Target, an SRPBCC family protein from bacteria: MATIIRQTTIDVTPAEAWAALEDFGAVHRRLAAGFVATCTLDAPEVRAITFVNGAAARERLVGVDHDARRLAYSVIESGLGFSHHNAAAQVVEQGERTVFVWTTDLLPDDLADAVAGLMDAGLAAIKATLEHQQPAQ

Starting binder, a nanobody: QVQLVESGGGLVQAGGSLRLSCAASGSISGFQFVGWYRQAPGKQRELVATIMGKSITNYADSVKGRFTISRDNAKNTVYLQMNSLKPEDTAVYYCRHQIFREGSIYVYWGQGTQVTVSS

A model of the two together, with the target as the first chain:
């Protein structure tokens, strides 16, 4: 049983970070450029993605809470061999800072180190993408 | 700064084998996508094989079962073992490191090593 929590500060407003996160089909462009290479919607709630290393996954949207700025999804197909996967990304405000919090619950436990590394890389890319795409003004 | 040096290319007959090496120098902390790409004359550069972490690999369909990527973290070196080589494997092979570090993404390419497979 593994739960992984990672976070980073992002130098944009919570609204700007949320706008990118909630655009489910644009993850490769708006949220995690340089980490996600391609994204297409097989259905409004299912995105088929490739990562920049050539690996592929399909992710199902599980829930969106606009008031909490929280998006939950599950990897339903991948090369990693999950027997269980659920994840959530949430934009929170801590004082004057925007914090992007990413949580993944997964089985089997032996995937935890690999997924934690992927999440660390993803957060670096998310921070880079959002801070380079700040609105003018 | 990271510098990548490929070696191990050359001329080989079809059915033969070669082992490419990519030695990295400089600071390479952080999570990495590491891989081999190739470019044949008149074609676009294409992904051949990637490795992340200790042993999570991905291969282009055209090389599955014939090529194996591996790494030696103590030597900061990534290898591509190429078996059952075919003339269509002829290309310049490039090593690529993508490093994710504290809100930044760094991409490094080697200069390439020629692989020529004769029929």
């Amino acid at each position: 049983m593994a739960t992984i929590i990672r976070q980073t500060t992002i130098d944009v407003t919570p609204a700007e970070a949320w706008a990118a996160l909630e655009d489910f089909g644009a993850v490769h462009r708006r949220l995690a450029a340089g980490f996600v290479a391609t994204c297409t919607l097989d259905a409004p709630e299912v995105r088929a993605i490739t990562f920049v290393n050539g690996a592929a996954a399909r992710e199902r949207l599980v829930g969106v809470d606009h008031d909490a700025r929280r998006l939950a999804y599950s990897v339903i197909e991948s090369g990693l061999g999950f027997s269980h996967h659920n994840a959530a990304a949430q934009v929170v405000e801590q004082g004057e800072r925007t914090v992007f919090v990413w949580t993944t619950d997964l089985l089997p436990d032996d995937l935890a180190d690999a997924v934690a590394g992927l999440m660390d890389a993803g957060l670096a890319a998310i921070k880079a993408t959002l801070e380079h795409q700040q609105p003018a003004q | 700064q990271v510098q990548l040096v490929e070696s191990g290319g050359g001329l080989v007959q079809a059915g033969g084998s070669l082992r490419l090496s990519c030695a990295a120098s400089g600071s390479i902390s952080g999570f990495q996508f590491v891989g081999w790409y190739r470019q044949a004359p008149g074609k676009q550069r294409e992904l051949v094989a990637t490795i992340m972490g200790k042993s999570i690999t991905n291969y282009a369909d055209s090389v599955k079962g014939r090529f194996t990527i591996s790494r030696d973290n103590a030597k900061n070196t990534v290898y591509l073992q190429m078996n059952s080589l075919k003339p269509e494997d002829t290309a310049v092979y490039y090593c690529r490191h993508q490093i994710f570090r504290e809100g930044s993404i760094y991409v490094y390419w080697g200069q390439g090593t020629q692989v020529t497979v004769s029929s």

The site joins a helical face of the target, including A114, G117, L118, A121 and A125, to the loops around its G34 and N53. The binder covers it with hydrophobic side chains from all three CDRs, while its T50, N58 and Q98 hydrogen-bond to the target backbone. All structures and binding effects here are computed, not measured, and may be mistaken. Each variant is made from and compared with the reference, the best design so far, which is initially the starting binder. Mutations always refer to the binder.

Problem: Is the N58S variant predicted to bind more tightly than the reference?

Solution: No, far less tightly. In CDR2, N58 hydrogen-bonds to the backbone of target N53 and G54 and rests against G54. Serine may be too short to reach this stretch, though the variant has no reliable bound structure to confirm that.

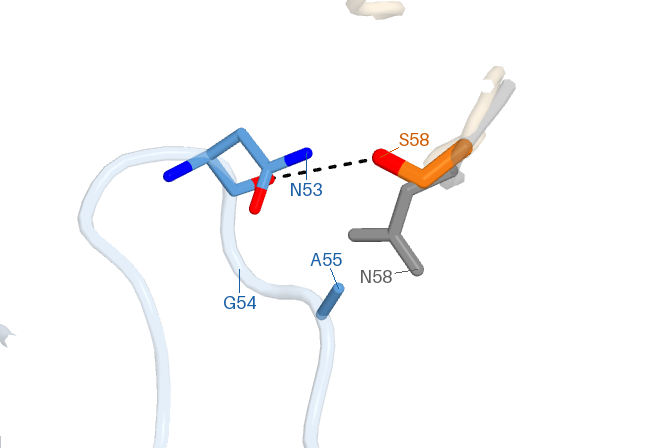
N58S beside target N53, G54 and A55, with the old side chain gray, the new one orange and target residues blue. Each close-up shows one of several predicted models, with close polar atoms joined by dashes; the text counts only contacts that most of the models share.

Problem: Do F100L, R101I and I105Y together improve or worsen predicted binding?

Solution: They worsen it greatly. In the reference's CDR3, F100 lies against target F35 and A121, I105 meets target G34 and A125, and R101 only grazes target A124. The variant cannot be placed with confidence, and no single mutation can be blamed.

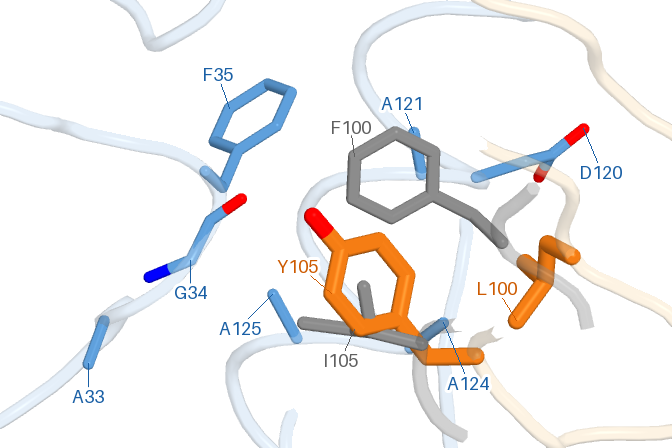
I105Y and F100L overlaid on the reference pose, near target G34, F35, A121 and A125.

Problem: Should I expect S104N to leave binding intact, or change it?

Solution: Expect a change, much for the worse. S104 in CDR3 only brushes target A124, yet with the larger asparagine no dependable complex emerges. So faint a contact does not explain the loss.

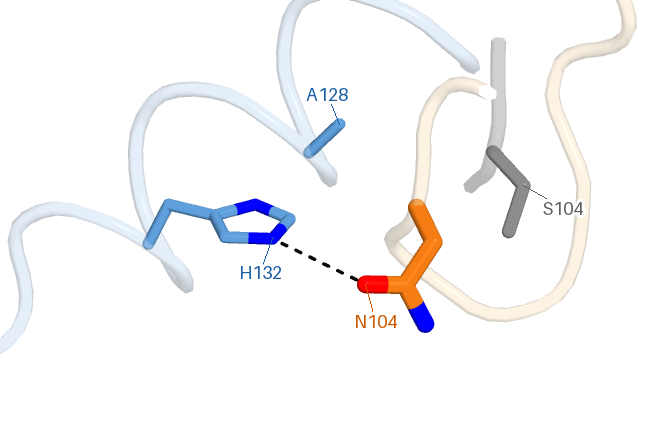
S104N with target A128 and H132.

Problem: Which tag fits the prediction for F33L: better, worse or tie?

Solution: Tie, so the reference stays. The CDR1 ring of F33 touches target F35, V52, N53 and L118, whereas leucine keeps only V52 and N53. Binder I56 also shifts from target L80 to L118, and binder N58 loses its hydrogen bond to target G54. A smaller hydrophobic side chain apparently covers enough of this patch.

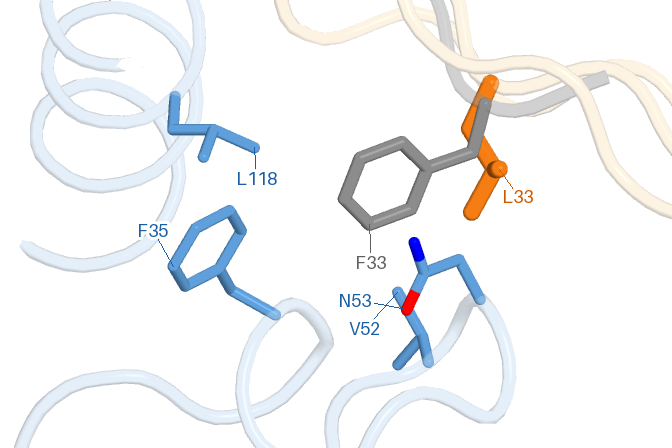
F33L among target F35, V52, N53 and L118.

Problem: Is the F100S variant's predicted binding stronger or weaker?

Solution: Much weaker, with no trustworthy bound arrangement. Small, polar serine probably cannot replace the nonpolar surface that F100 presents to target F35 and A121.

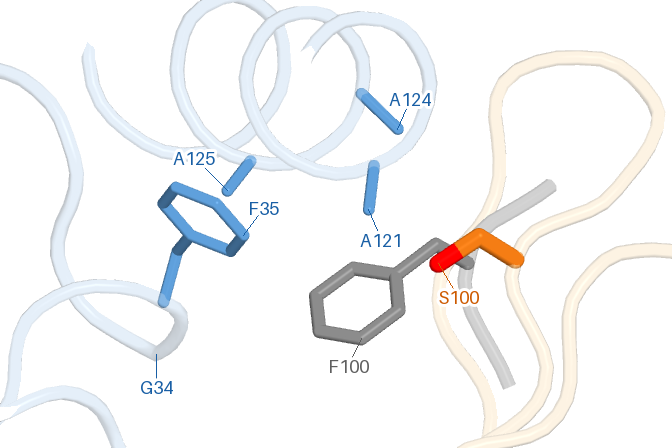
F100S overlaid on the reference pose, near target G34, F35 and A121.

Problem: Is the F31W variant expected to bind more tightly than the reference?

Solution: No, far less tightly. F31 in CDR1 sits against G117 and A121 of the target helix, and with tryptophan the binder's placement becomes uncertain. Glycine and alanine let a partner come close to the helix backbone, so a bulkier ring may hold the binder away.

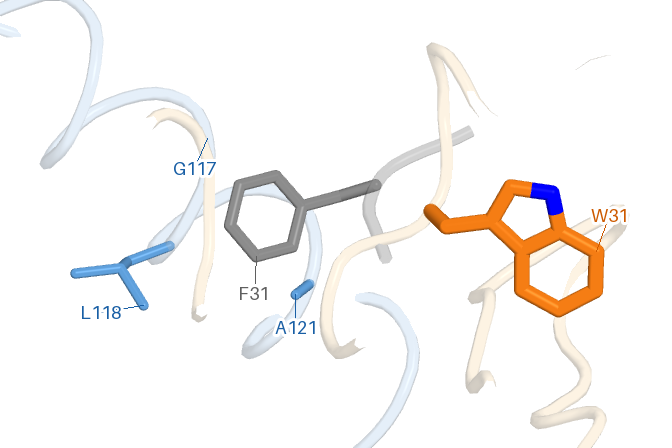
F31W overlaid on the reference pose, beside target G117, L118 and A121.

Problem: Can you tell me whether F100Y improves or worsens modelled binding?

Solution: It worsens it sharply, leaving no convincing complex. Tyrosine adds just a hydroxyl to the ring that meets target F35 and A121, which suggests that this spot has little tolerance for extra length or polarity.

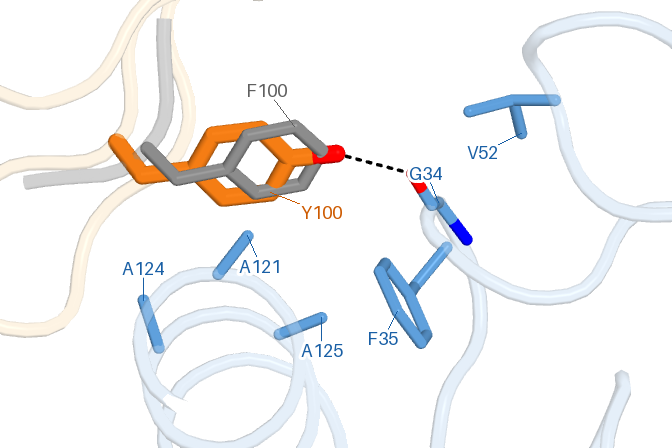
F100Y near target G34, F35, V52 and A121.

Problem: Should I expect F33I, N58L and R101S together to preserve binding, or change it?

Solution: Expect a large change for the worse. The mutations remove the ring beside target F35 and L118, the amide bonded to target N53 and G54, and the arginine skimming target A124. The new contacts cannot be read reliably, nor the effects separated.

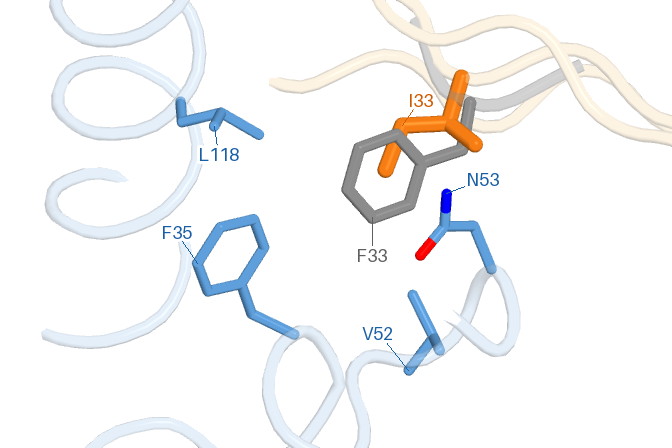
F33I with target F35, V52, N53 and L118.

Problem: Is the E102D variant computed to be better, worse or a tie?

Solution: Worse, by a wide margin. E102 in CDR3 hardly reaches target A124, and aspartate keeps its charge on a shorter side chain. Even so, the variant has no credible position on the target, and the contacts offer no explanation.

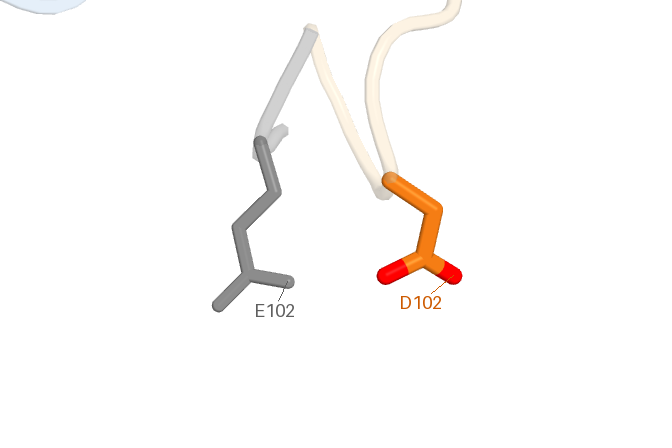
E102D overlaid on the reference pose, with no target residue close enough to draw.

Problem: Which word suits the G103Q variant's predicted binding: stronger or weaker?

Solution: Weaker. G103 in CDR3 lightly touches target A124, K127 and A128, while glutamine settles against K127. Firmer contact there brings no net benefit, perhaps because the loop relies on glycine's backbone freedom.

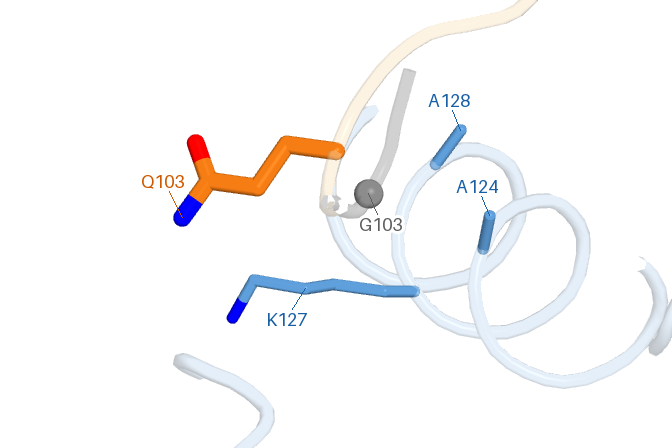
G103Q beside target A124, K127 and A128.

Problem: Is the variant with F33V, M52L and Q98E predicted to bind more tightly than the reference?

Solution: No, far less tightly, and its bound geometry is unresolved. In the reference, F33 and M52 both lean on target L118, and Q98 hydrogen-bonds to the backbone of target G34. Valine offers less surface, and glutamate lacks glutamine's hydrogen-bond donor, but any of the mutations could be responsible.

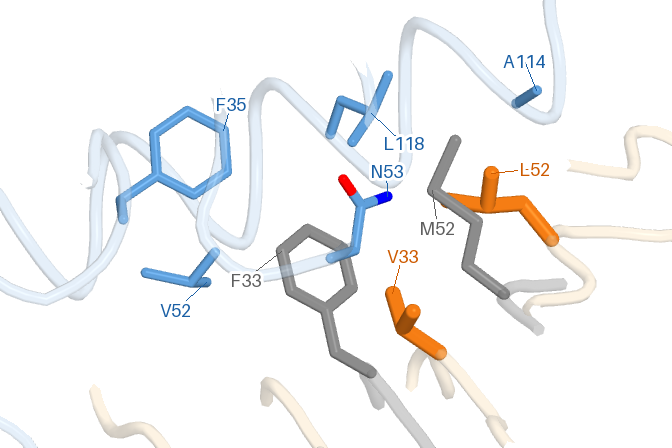
F33V and M52L near target F35, V52, N53, A114 and L118.

Problem: Does N58Q improve or worsen computed binding?

Solution: It worsens it. Glutamine touches target A55 but gives up the backbone hydrogen bonds to target N53 and G54, while binder I56 moves from target L80 to L118. The longer side chain probably misplaces the amide without adding enough packing to compensate.

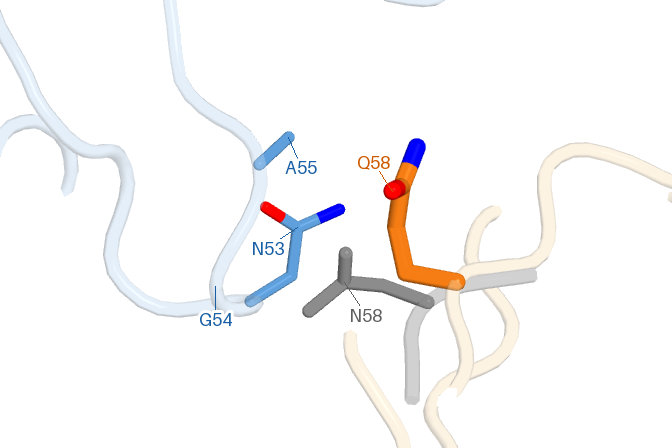
N58Q beside target N53, G54 and A55.

Problem: Should I expect F33R, F100W and I105V to leave binding intact, or change it?

Solution: Expect it to become far worse. All three original residues make nonpolar contacts around target G34 and F35. Added charge at 33, added bulk at 100 or shorter reach at 105 could each disturb them, but there is no reliable complex to show which.

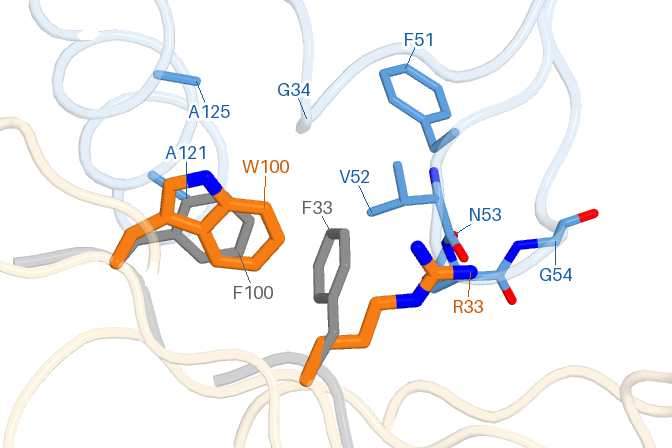
F100W and F33R overlaid on the reference pose, near target G34, V52, N53 and A121.

Problem: How would you tag the prediction for N58F, Y106I and V107I together: better, worse or tie?

Solution: Better, and this variant replaces the starting binder as the reference. F58 loses asparagine's hydrogen bonds but lies against target G54 and A55, whose small size may let a flat ring approach the strand. In CDR3, positions 106 and 107 previously had no consistent contact; now both graze target A136, and I107 also brushes target Q137. The ring is a plausible contributor, but no variant tests it alone.

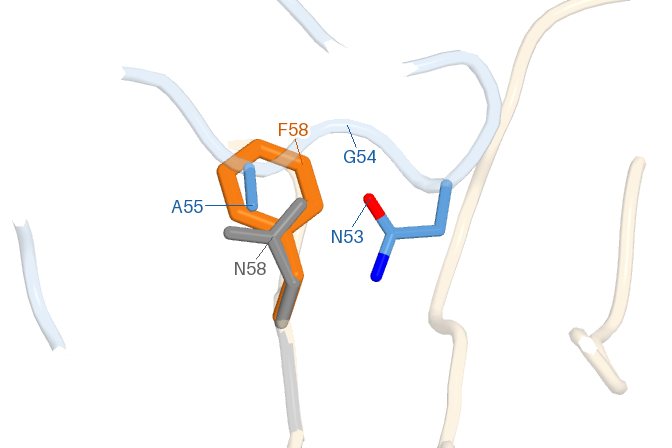
N58F beside target N53, G54 and A55.

Problem: With F33L, G103Y and I107H, is modelled binding stronger or weaker?

Solution: Much weaker, with no clear bound position. The reference's F33 contacts target F35, V52, N53 and L118, while G103 skims the target around K127 and I107 skims its tail. F33L alone was neutral in the starting binder, so suspicion falls on the other mutations or on the combination. A cost for losing glycine would agree with G103Q.

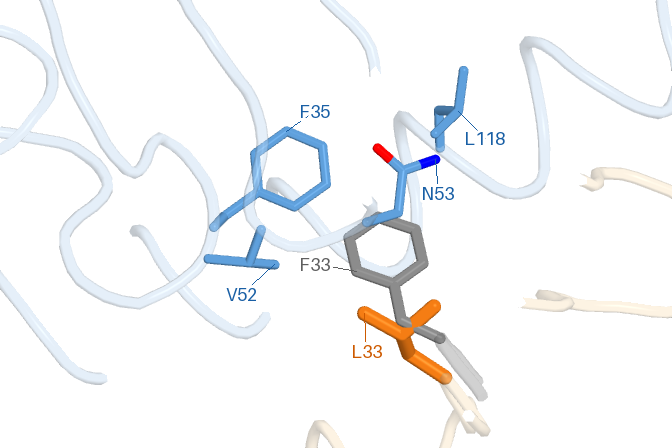
F33L near target F35, V52, N53 and L118.

Problem: Is the F31V variant predicted to bind more tightly than the reference?

Solution: Yes, more tightly, and F31V is carried forward. F31 touches target G117, L118 and A121 in the reference. Valine keeps G117 and A121, and binder M52 gains contact with target A114. Taken with F31W, this suggests that a compact side chain seats the binder better on the helix.

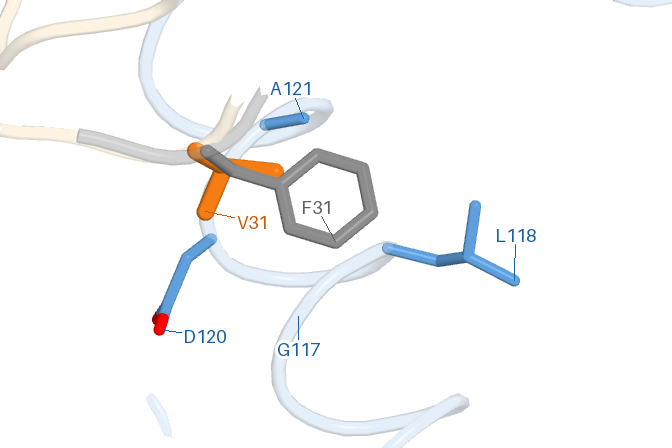
F31V beside target G117, L118, D120 and A121.

Problem: Can you tell me whether I56L improves or worsens predicted binding?

Solution: It improves it, and the mutation is kept. I56 in CDR2 rests on target L80 and A114, whereas leucine meets target L118, and binder M52 adds contact with target G117. The two side chains are the same size, so the gain probably comes from how their branching fits the helix.

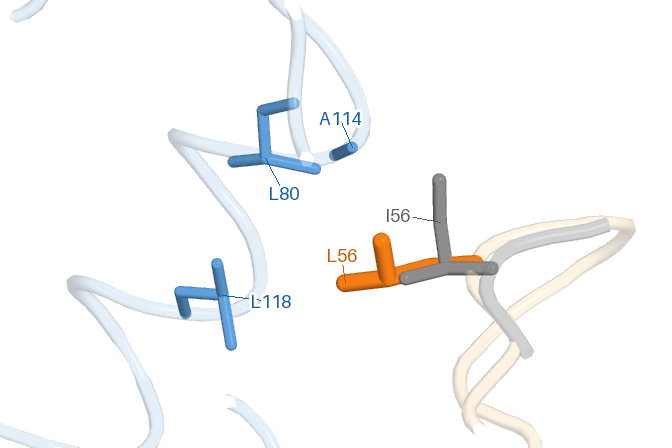
I56L with target L80, A114 and L118.

The best design overall carries F31V, I56L, N58F, Y106I and V107I. It is predicted to bind far better than the starting binder, and its interface is modelled with confidence.

Final sequence: QVQLVESGGGLVQAGGSLRLSCAASGSISGVQFVGWYRQAPGKQRELVATIMGKSLTFYADSVKGRFTISRDNAKNTVYLQMNSLKPEDTAVYYCRHQIFREGSIIIYWGQGTQVTVSS

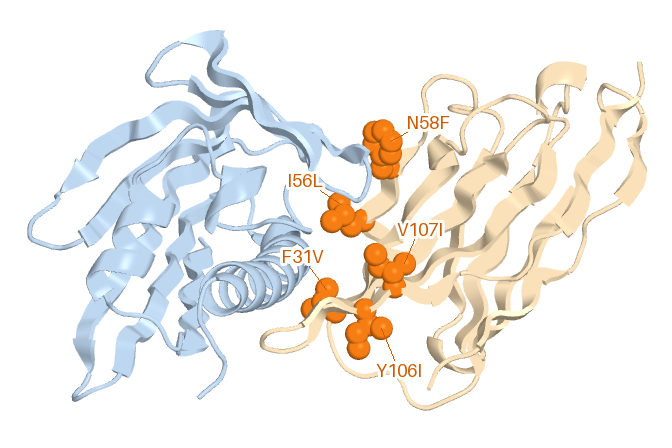
The whole final complex, with the target pale blue, the binder pale orange and side chains that differ from the start as orange spheres.

Against this target, the predictions favor closely fitted hydrophobic side chains. On the target helix around G117, L118 and A121, that means a compact valine at binder position 31, with M52 and L56 alongside. Binder position 100 favors phenylalanine against target F35 and A121, while I105 spans target G34 and A125. Binder F33 covers target V52 and N53, where leucine also serves in the starting binder. At position 58, the favored choices are a hydrogen-bonding asparagine or, in company with I106 and I107, a phenylalanine over target G54 and A55. Binder T50 and Q98 retain backbone hydrogen bonds to target N53 and G34 respectively, though neither is tested alone.

In the binder, the predictions argue against tryptophan at 31, serine or glutamine at 58, and serine or tyrosine at 100. They also favor keeping E102, G103 and S104: this stretch of CDR3 makes little contact, with E102 resting on target K127 in the final design, yet even conservative mutations there are predicted to be costly.